Side-chain changes in a nanobody designed against a PucR family regulator

The starting design is a nanobody that sits against helices and adjoining loops of a PucR family transcriptional regulator from Tissierellia, possibly a single domain of that protein. All complexes described here are computed models, and the binding outcomes are predictions drawn from them.

Target sequence: MENIKQKSFRKSYNKIYHLLKEPDGEELIDTLKVYLESESNSNIAAKKLFIHSNTVRYRIAKIQQICGIDLEDPMERLKIEISLKFIDLFNGESRE

Starting design: EVQLVESGGGLVQAGGSLRLSCVASGIDFSGNNMAWYRQPPGNERDWVATIYREEPFAADSVKGRFTVSRDNAKNTLYLQMNSLEPEDTATYYCWDLKSKIWGQGTLVTVSS

Residues are numbered sequentially along each chain, without an antibody numbering scheme. In the binder's CDR2, Tyr52 rests against target Leu20, Ile29 and Ile87, and Phe57 against Tyr17 and Leu20. Binder Arg53 forms salt bridges with target Asp30, Asp88 and Glu93. The target backbone from Leu20 to Pro23 makes hydrogen bonds with binder Tyr37, Trp47, Thr50 and Trp95. Binder Asn33 and Leu97 meet target Glu26, and binder Lys100 pairs with target Glu27.

Each trial changes the binder and is compared with the baseline, the best design up to that point.

The first trial changes glutamate 55 to leucine, phenylalanine 57 to serine, tryptophan 95 to leucine and leucine 97 to arginine. Under these changes, predicted affinity goes down sharply. The variant cannot be placed reliably on the target. Losing the rings that cover target Tyr17, Leu20 and Pro23 is a plausible cause, though no change is isolated.

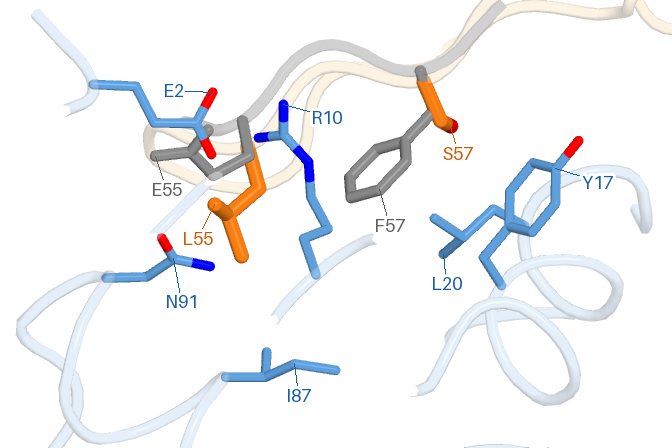
Glutamate 55 to leucine and phenylalanine 57 to serine, overlaid on the baseline pose near target Tyr17, Leu20 and Asn91, with old side chains gray, new ones orange and target residues blue. Each close-up shows one of several predicted models, with close polar atoms joined by dashes; the discussion ignores those that don't recur across predictions.

The second trial changes asparagine 33 to aspartate, arginine 53 to alanine, glutamate 55 to methionine and tryptophan 95 to tyrosine. As a result, much of the predicted affinity is lost. No dependable complex emerges. Aspartate may repel target Glu26 where asparagine made a hydrogen bond, and alanine cannot keep the arginine's salt bridges.

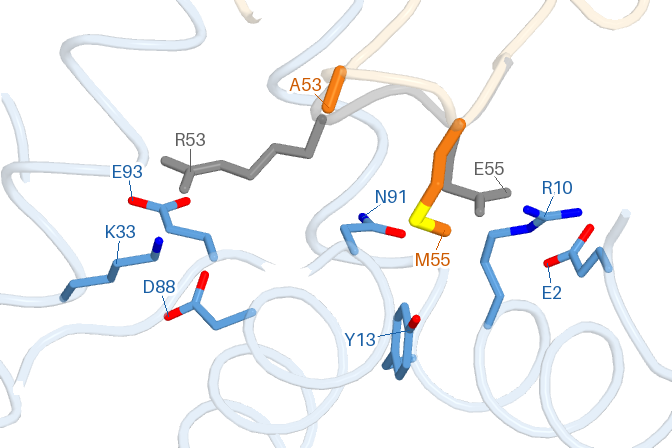
Arginine 53 to alanine and glutamate 55 to methionine, overlaid on the baseline pose near target Lys33, Asp88, Asn91 and Glu93.

Once phenylalanine 57 to valine is introduced alone in the third trial, the design becomes a much weaker binder in the model. Its placement is uncertain, suggesting that in this setting the shorter valine cannot replace the ring against target Tyr17 and Leu20.

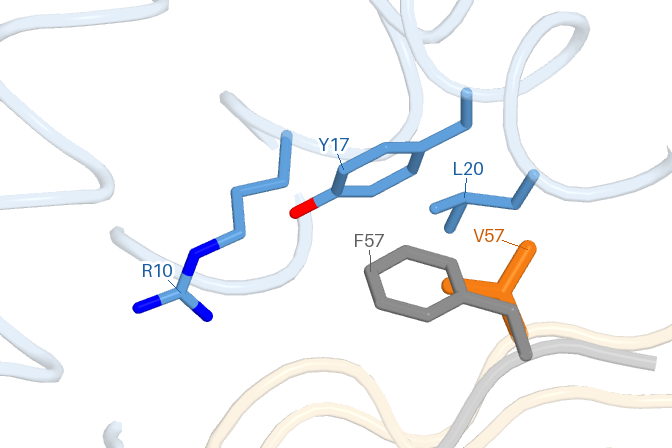
Phenylalanine 57 to valine, with target Arg10, Tyr17 and Leu20.

Under tyrosine 52 to valine, the fourth trial, computed affinity drops steeply. No clear binding arrangement is found. Tyrosine spans the nonpolar patch of target Leu20, Ile29 and Ile87, and valine probably lacks the reach to do so.

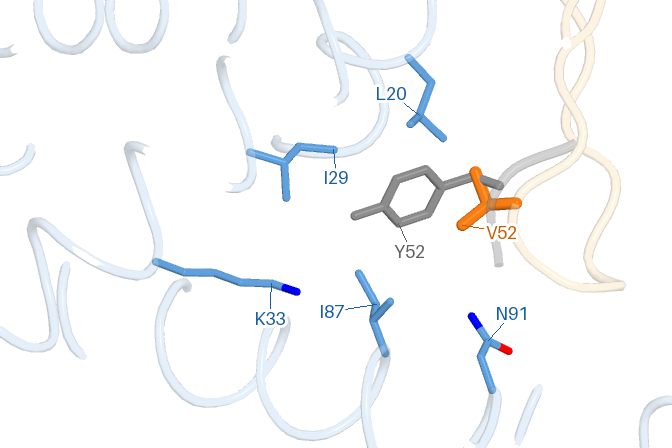
Tyrosine 52 to valine, overlaid on the baseline pose near target Leu20, Ile29 and Ile87.

The fifth trial changes threonine 50 to valine, tyrosine 52 to glycine, arginine 53 to histidine and lysine 98 to tyrosine. As a result, a large share of the expected affinity is lost. The model settles on no trustworthy orientation. Valine lacks the hydroxyl suited to bonding with the backbone of target Leu20, and glycine leaves the nonpolar patch bare, so several causes are possible.

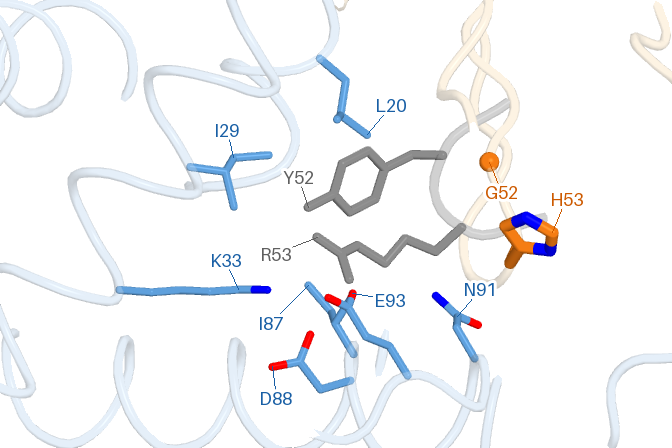
Arginine 53 to histidine and tyrosine 52 to glycine, overlaid on the baseline pose near target Leu20, Ile29, Ile87 and Asp88.

Once lysine 98 to histidine is introduced in the sixth trial, the design is predicted to become a tighter binder. The lysine in CDR3 only grazes target Glu26, whereas the histidine bonds to it through its own backbone. Binder Tyr37 gains a hydrogen bond to the backbone of target Glu22, and binder Phe57 reaches target Tyr13, while binder Arg53 loses its salt bridge to target Asp30. These scattered effects suggest a small reseating of the binder. This variant becomes the baseline.

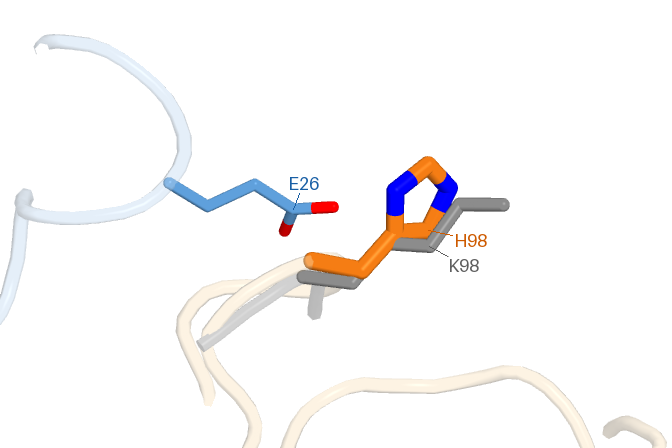
Lysine 98 to histidine, with target Glu26.

The seventh trial changes tyrosine 52 to methionine, phenylalanine 57 to leucine and leucine 97 to alanine. Under these changes, predicted affinity falls a long way. The complex is left unresolved. All the replacements are nonpolar, so the flat rings that met target Leu20 may matter for their shape, although shortening the side chain against target Glu26 could also contribute.

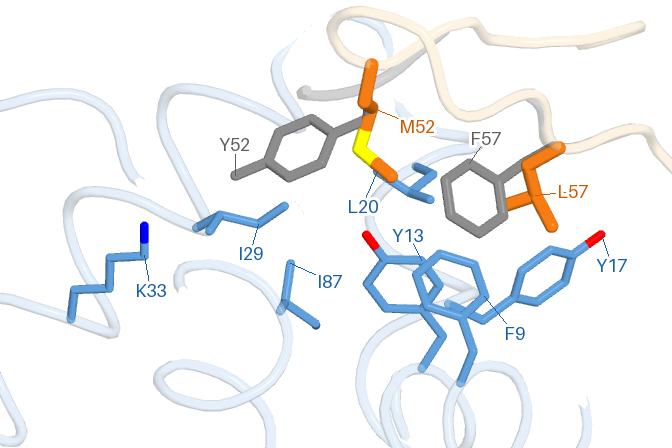
Tyrosine 52 to methionine and phenylalanine 57 to leucine, overlaid on the baseline pose near target Tyr13, Tyr17, Leu20 and Ile29.

The eighth trial changes threonine 50 to serine, glutamate 55 to aspartate, phenylalanine 57 to valine and lysine 100 to threonine. As a result, modeled affinity is heavily reduced. No reliable placement is obtained. The set repeats the valine that fared poorly alone and removes the charge that paired with target Glu27.

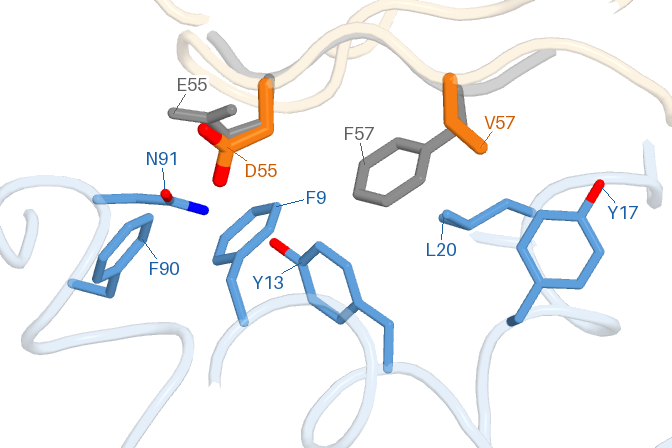
Phenylalanine 57 to valine and glutamate 55 to aspartate, overlaid on the baseline pose near target Tyr13, Tyr17, Leu20 and Asn91.

Once tryptophan 95 to isoleucine is introduced in the ninth trial, the design is expected to be a far weaker binder. Its position on the target becomes doubtful. Tryptophan both lies against target Pro23 and bonds to its backbone, and isoleucine offers neither a broad ring nor a side-chain hydrogen-bond donor.

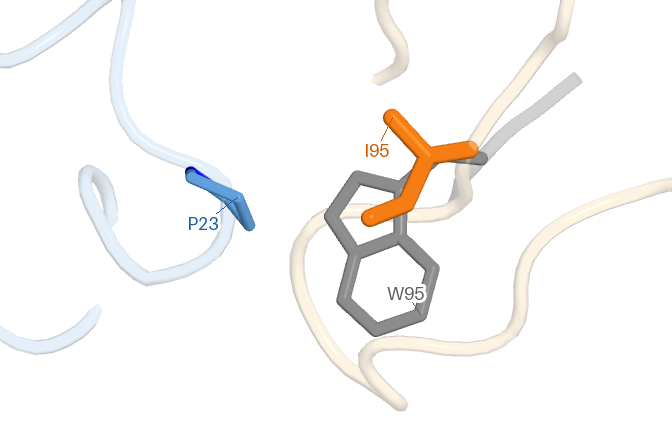
Tryptophan 95 to isoleucine, with target Pro23.

The tenth trial changes arginine 53 to lysine, glutamate 55 to leucine, proline 56 to leucine and phenylalanine 57 to valine. Under these changes, predicted affinity goes up. Lys53 stays against target Asn91 but lacks the arginine's salt bridge to Asp88 and its closeness to the like-charged Lys33. Binder position 55 leaves target Asn91 for Tyr13, which position 57 gives up while keeping Tyr17 and Leu20. Position 56 has no lasting contact before or after, and binder Tyr37 loses its bond to target Glu22.

Leu55 may make up for the smaller Val57, and removing the proline may let the loop adjust, which would explain why valine is tolerated here. No change can be credited alone, and all four enter the baseline.

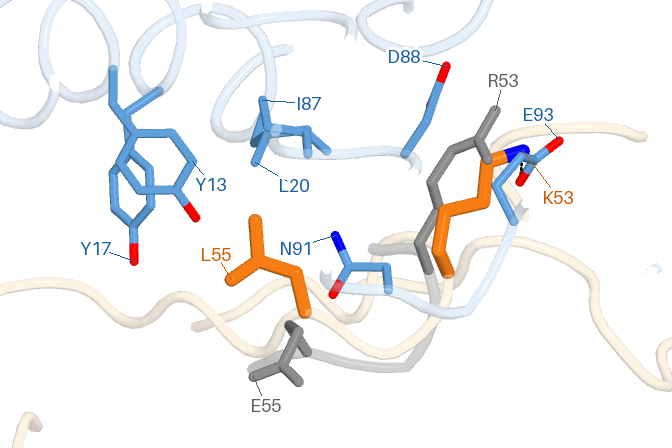
Arginine 53 to lysine and glutamate 55 to leucine, with target Tyr13, Asp88 and Asn91.

The eleventh trial changes tyrosine 52 to methionine, valine 57 to arginine and lysine 100 to threonine. As a result, much of the computed affinity is lost. The binder finds no well-defined seat. The set removes the ring over target Leu20, Ile29 and Ile87, puts a charge beside Tyr17 and Leu20, and forfeits the salt bridge to Glu27; any of these could be responsible.

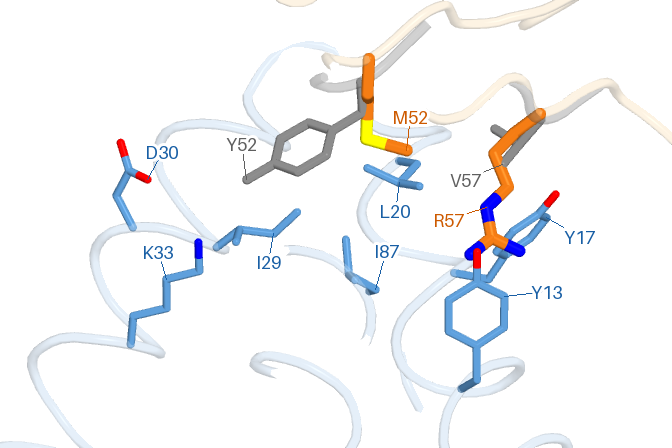
Tyrosine 52 to methionine and valine 57 to arginine, overlaid on the baseline pose near target Tyr17, Leu20, Ile29 and Ile87.

Once threonine 50 to phenylalanine is introduced in the twelfth trial, the design becomes a much weaker predicted binder. No convincing complex forms. A bulky ring with no polar group replaces the residue that bonds to the backbone of target Leu20, probably crowding the site as well as breaking the bond.

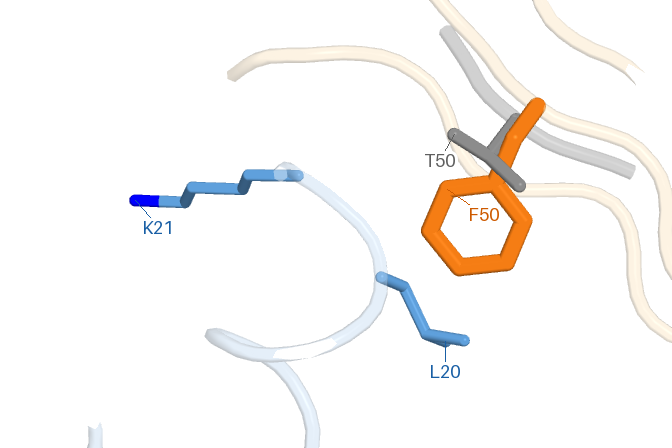
Threonine 50 to phenylalanine, overlaid on the baseline pose near target Leu20 and Lys21.

The thirteenth trial changes threonine 50 to leucine, valine 57 to tyrosine and histidine 98 to tryptophan. Under these changes, expected affinity declines severely. The arrangement is again uncertain. Position 50 once more loses its hydroxyl, though the larger rings introduced near target Tyr17 and Glu26 may share the responsibility.

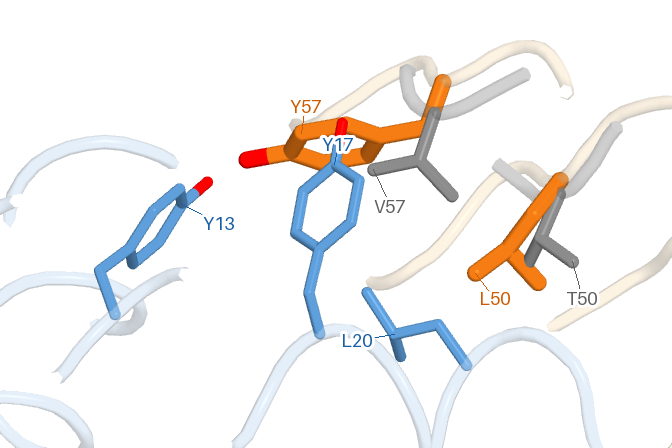
Valine 57 to tyrosine and threonine 50 to leucine, overlaid on the baseline pose near target Tyr13, Tyr17 and Leu20.

The fourteenth trial changes phenylalanine 29 to isoleucine, glutamate 54 to glutamine and alanine 58 to histidine. As a result, predicted affinity is gained. Glu54 only brushes target Asn91 and Arg95, whereas the neutral Gln54 settles against Phe90 and Asn91. Binder Leu55 also reaches target Phe90, while binder Lys53 leaves Asn91. Position 29 in CDR1 has no persistent contact, and position 58 merely skims target Tyr17, before and after. Better coverage of Phe90 is a plausible explanation, but the changes are not separated, and all three join the baseline.

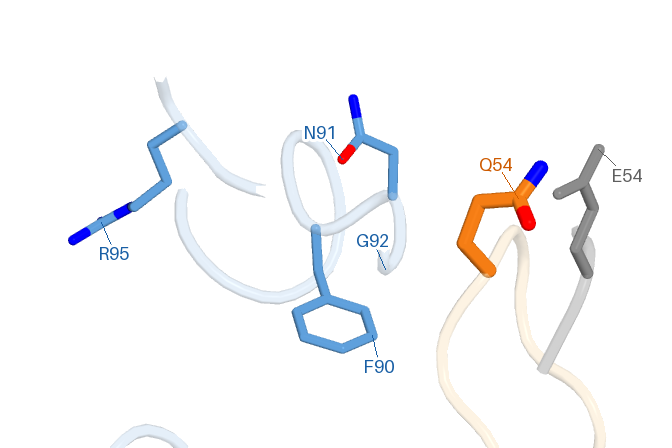
Glutamate 54 to glutamine, with target Phe90, Asn91 and Arg95.

Once histidine 98 to lysine is introduced in the fifteenth trial, the design is predicted to be neither a tighter nor a weaker binder. The hydrogen bond to target Glu26 gives way to a glancing contact. Histidine's earlier advantage thus seems to depend on the rest of the interface. The baseline keeps His98.

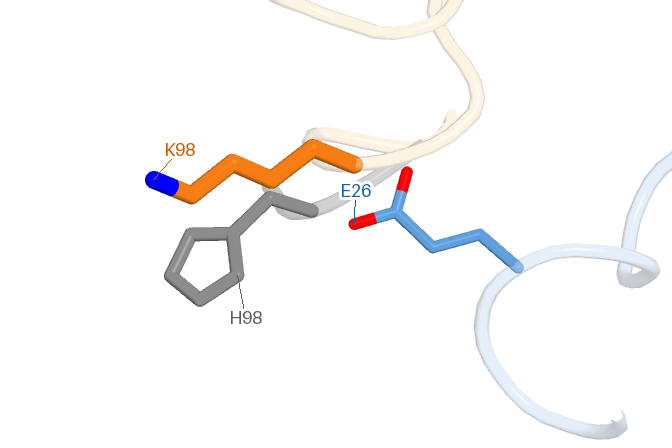
Histidine 98 to lysine, with target Glu26.

The sixteenth trial changes lysine 53 to tyrosine, glutamine 54 to glutamate, valine 57 to phenylalanine and histidine 98 to lysine. Under these changes, predicted affinity goes down sharply. Tyr53 lies against target Asn91, replacing a lysine near target Lys33. Glu54 bonds to Asn91 through its backbone but lacks the glutamine's contact with Phe90. Phe57 adds target Tyr13 to Tyr17 and Leu20, and Lys98 loses the bond to Glu26. That last change makes little difference alone, which points toward CDR2, but the contacts do not explain so large a fall.

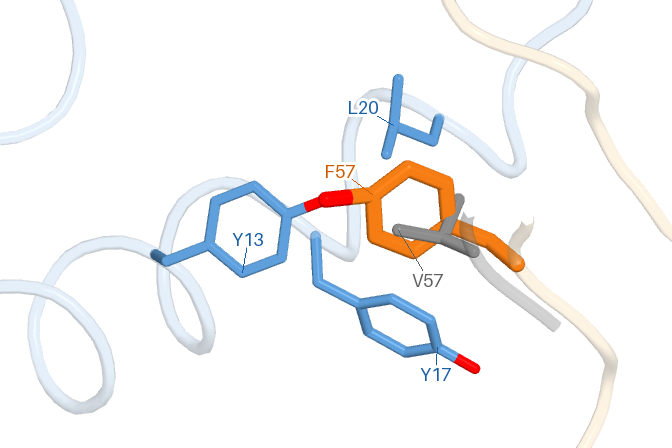
Valine 57 to phenylalanine, with target Tyr13, Tyr17 and Leu20.

The best design overall comes from the fourteenth trial. It carries Ile29, Lys53, Gln54, Leu55, Leu56, Val57, His58 and His98, has a confidently modeled interface, and is predicted to bind far better than the starting design.

Final design: EVQLVESGGGLVQAGGSLRLSCVASGIDISGNNMAWYRQPPGNERDWVATIYKQLLVHADSVKGRFTVSRDNAKNTLYLQMNSLEPEDTATYYCWDLHSKIWGQGTLVTVSS

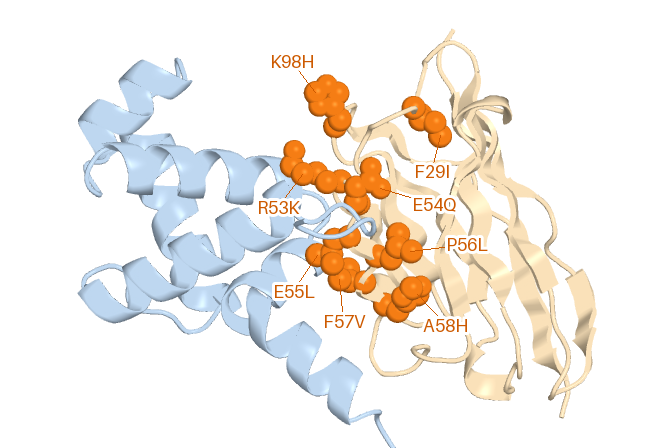
The whole final complex, with the target pale blue, the binder pale orange and side chains that differ from the start as orange spheres.

Against this target, the predictions favor a binder that keeps a large aromatic at position 52 over Leu20, Ile29 and Ile87, a tryptophan at 95 on Pro23, and a small polar threonine at 50 beside the Leu20 backbone. Every variant that alters one of these fares much worse, so smaller aliphatic residues at 52 or 95 and bulky nonpolar ones at 50 are best avoided.

The predictions also favor uncharged coverage of target Tyr13, Tyr17, Phe90 and Asn91, supplied here by binder Gln54, Leu55 and Val57. Shrinking position 57 without reworking the neighboring loop is disfavored. The best design retains Asn33, Leu97 and His98 at target Glu26, Lys100 at target Glu27 and a positive charge at 53. The support for these is weaker: position 98 also accepts lysine in the final setting, and the others are only ever changed in combination.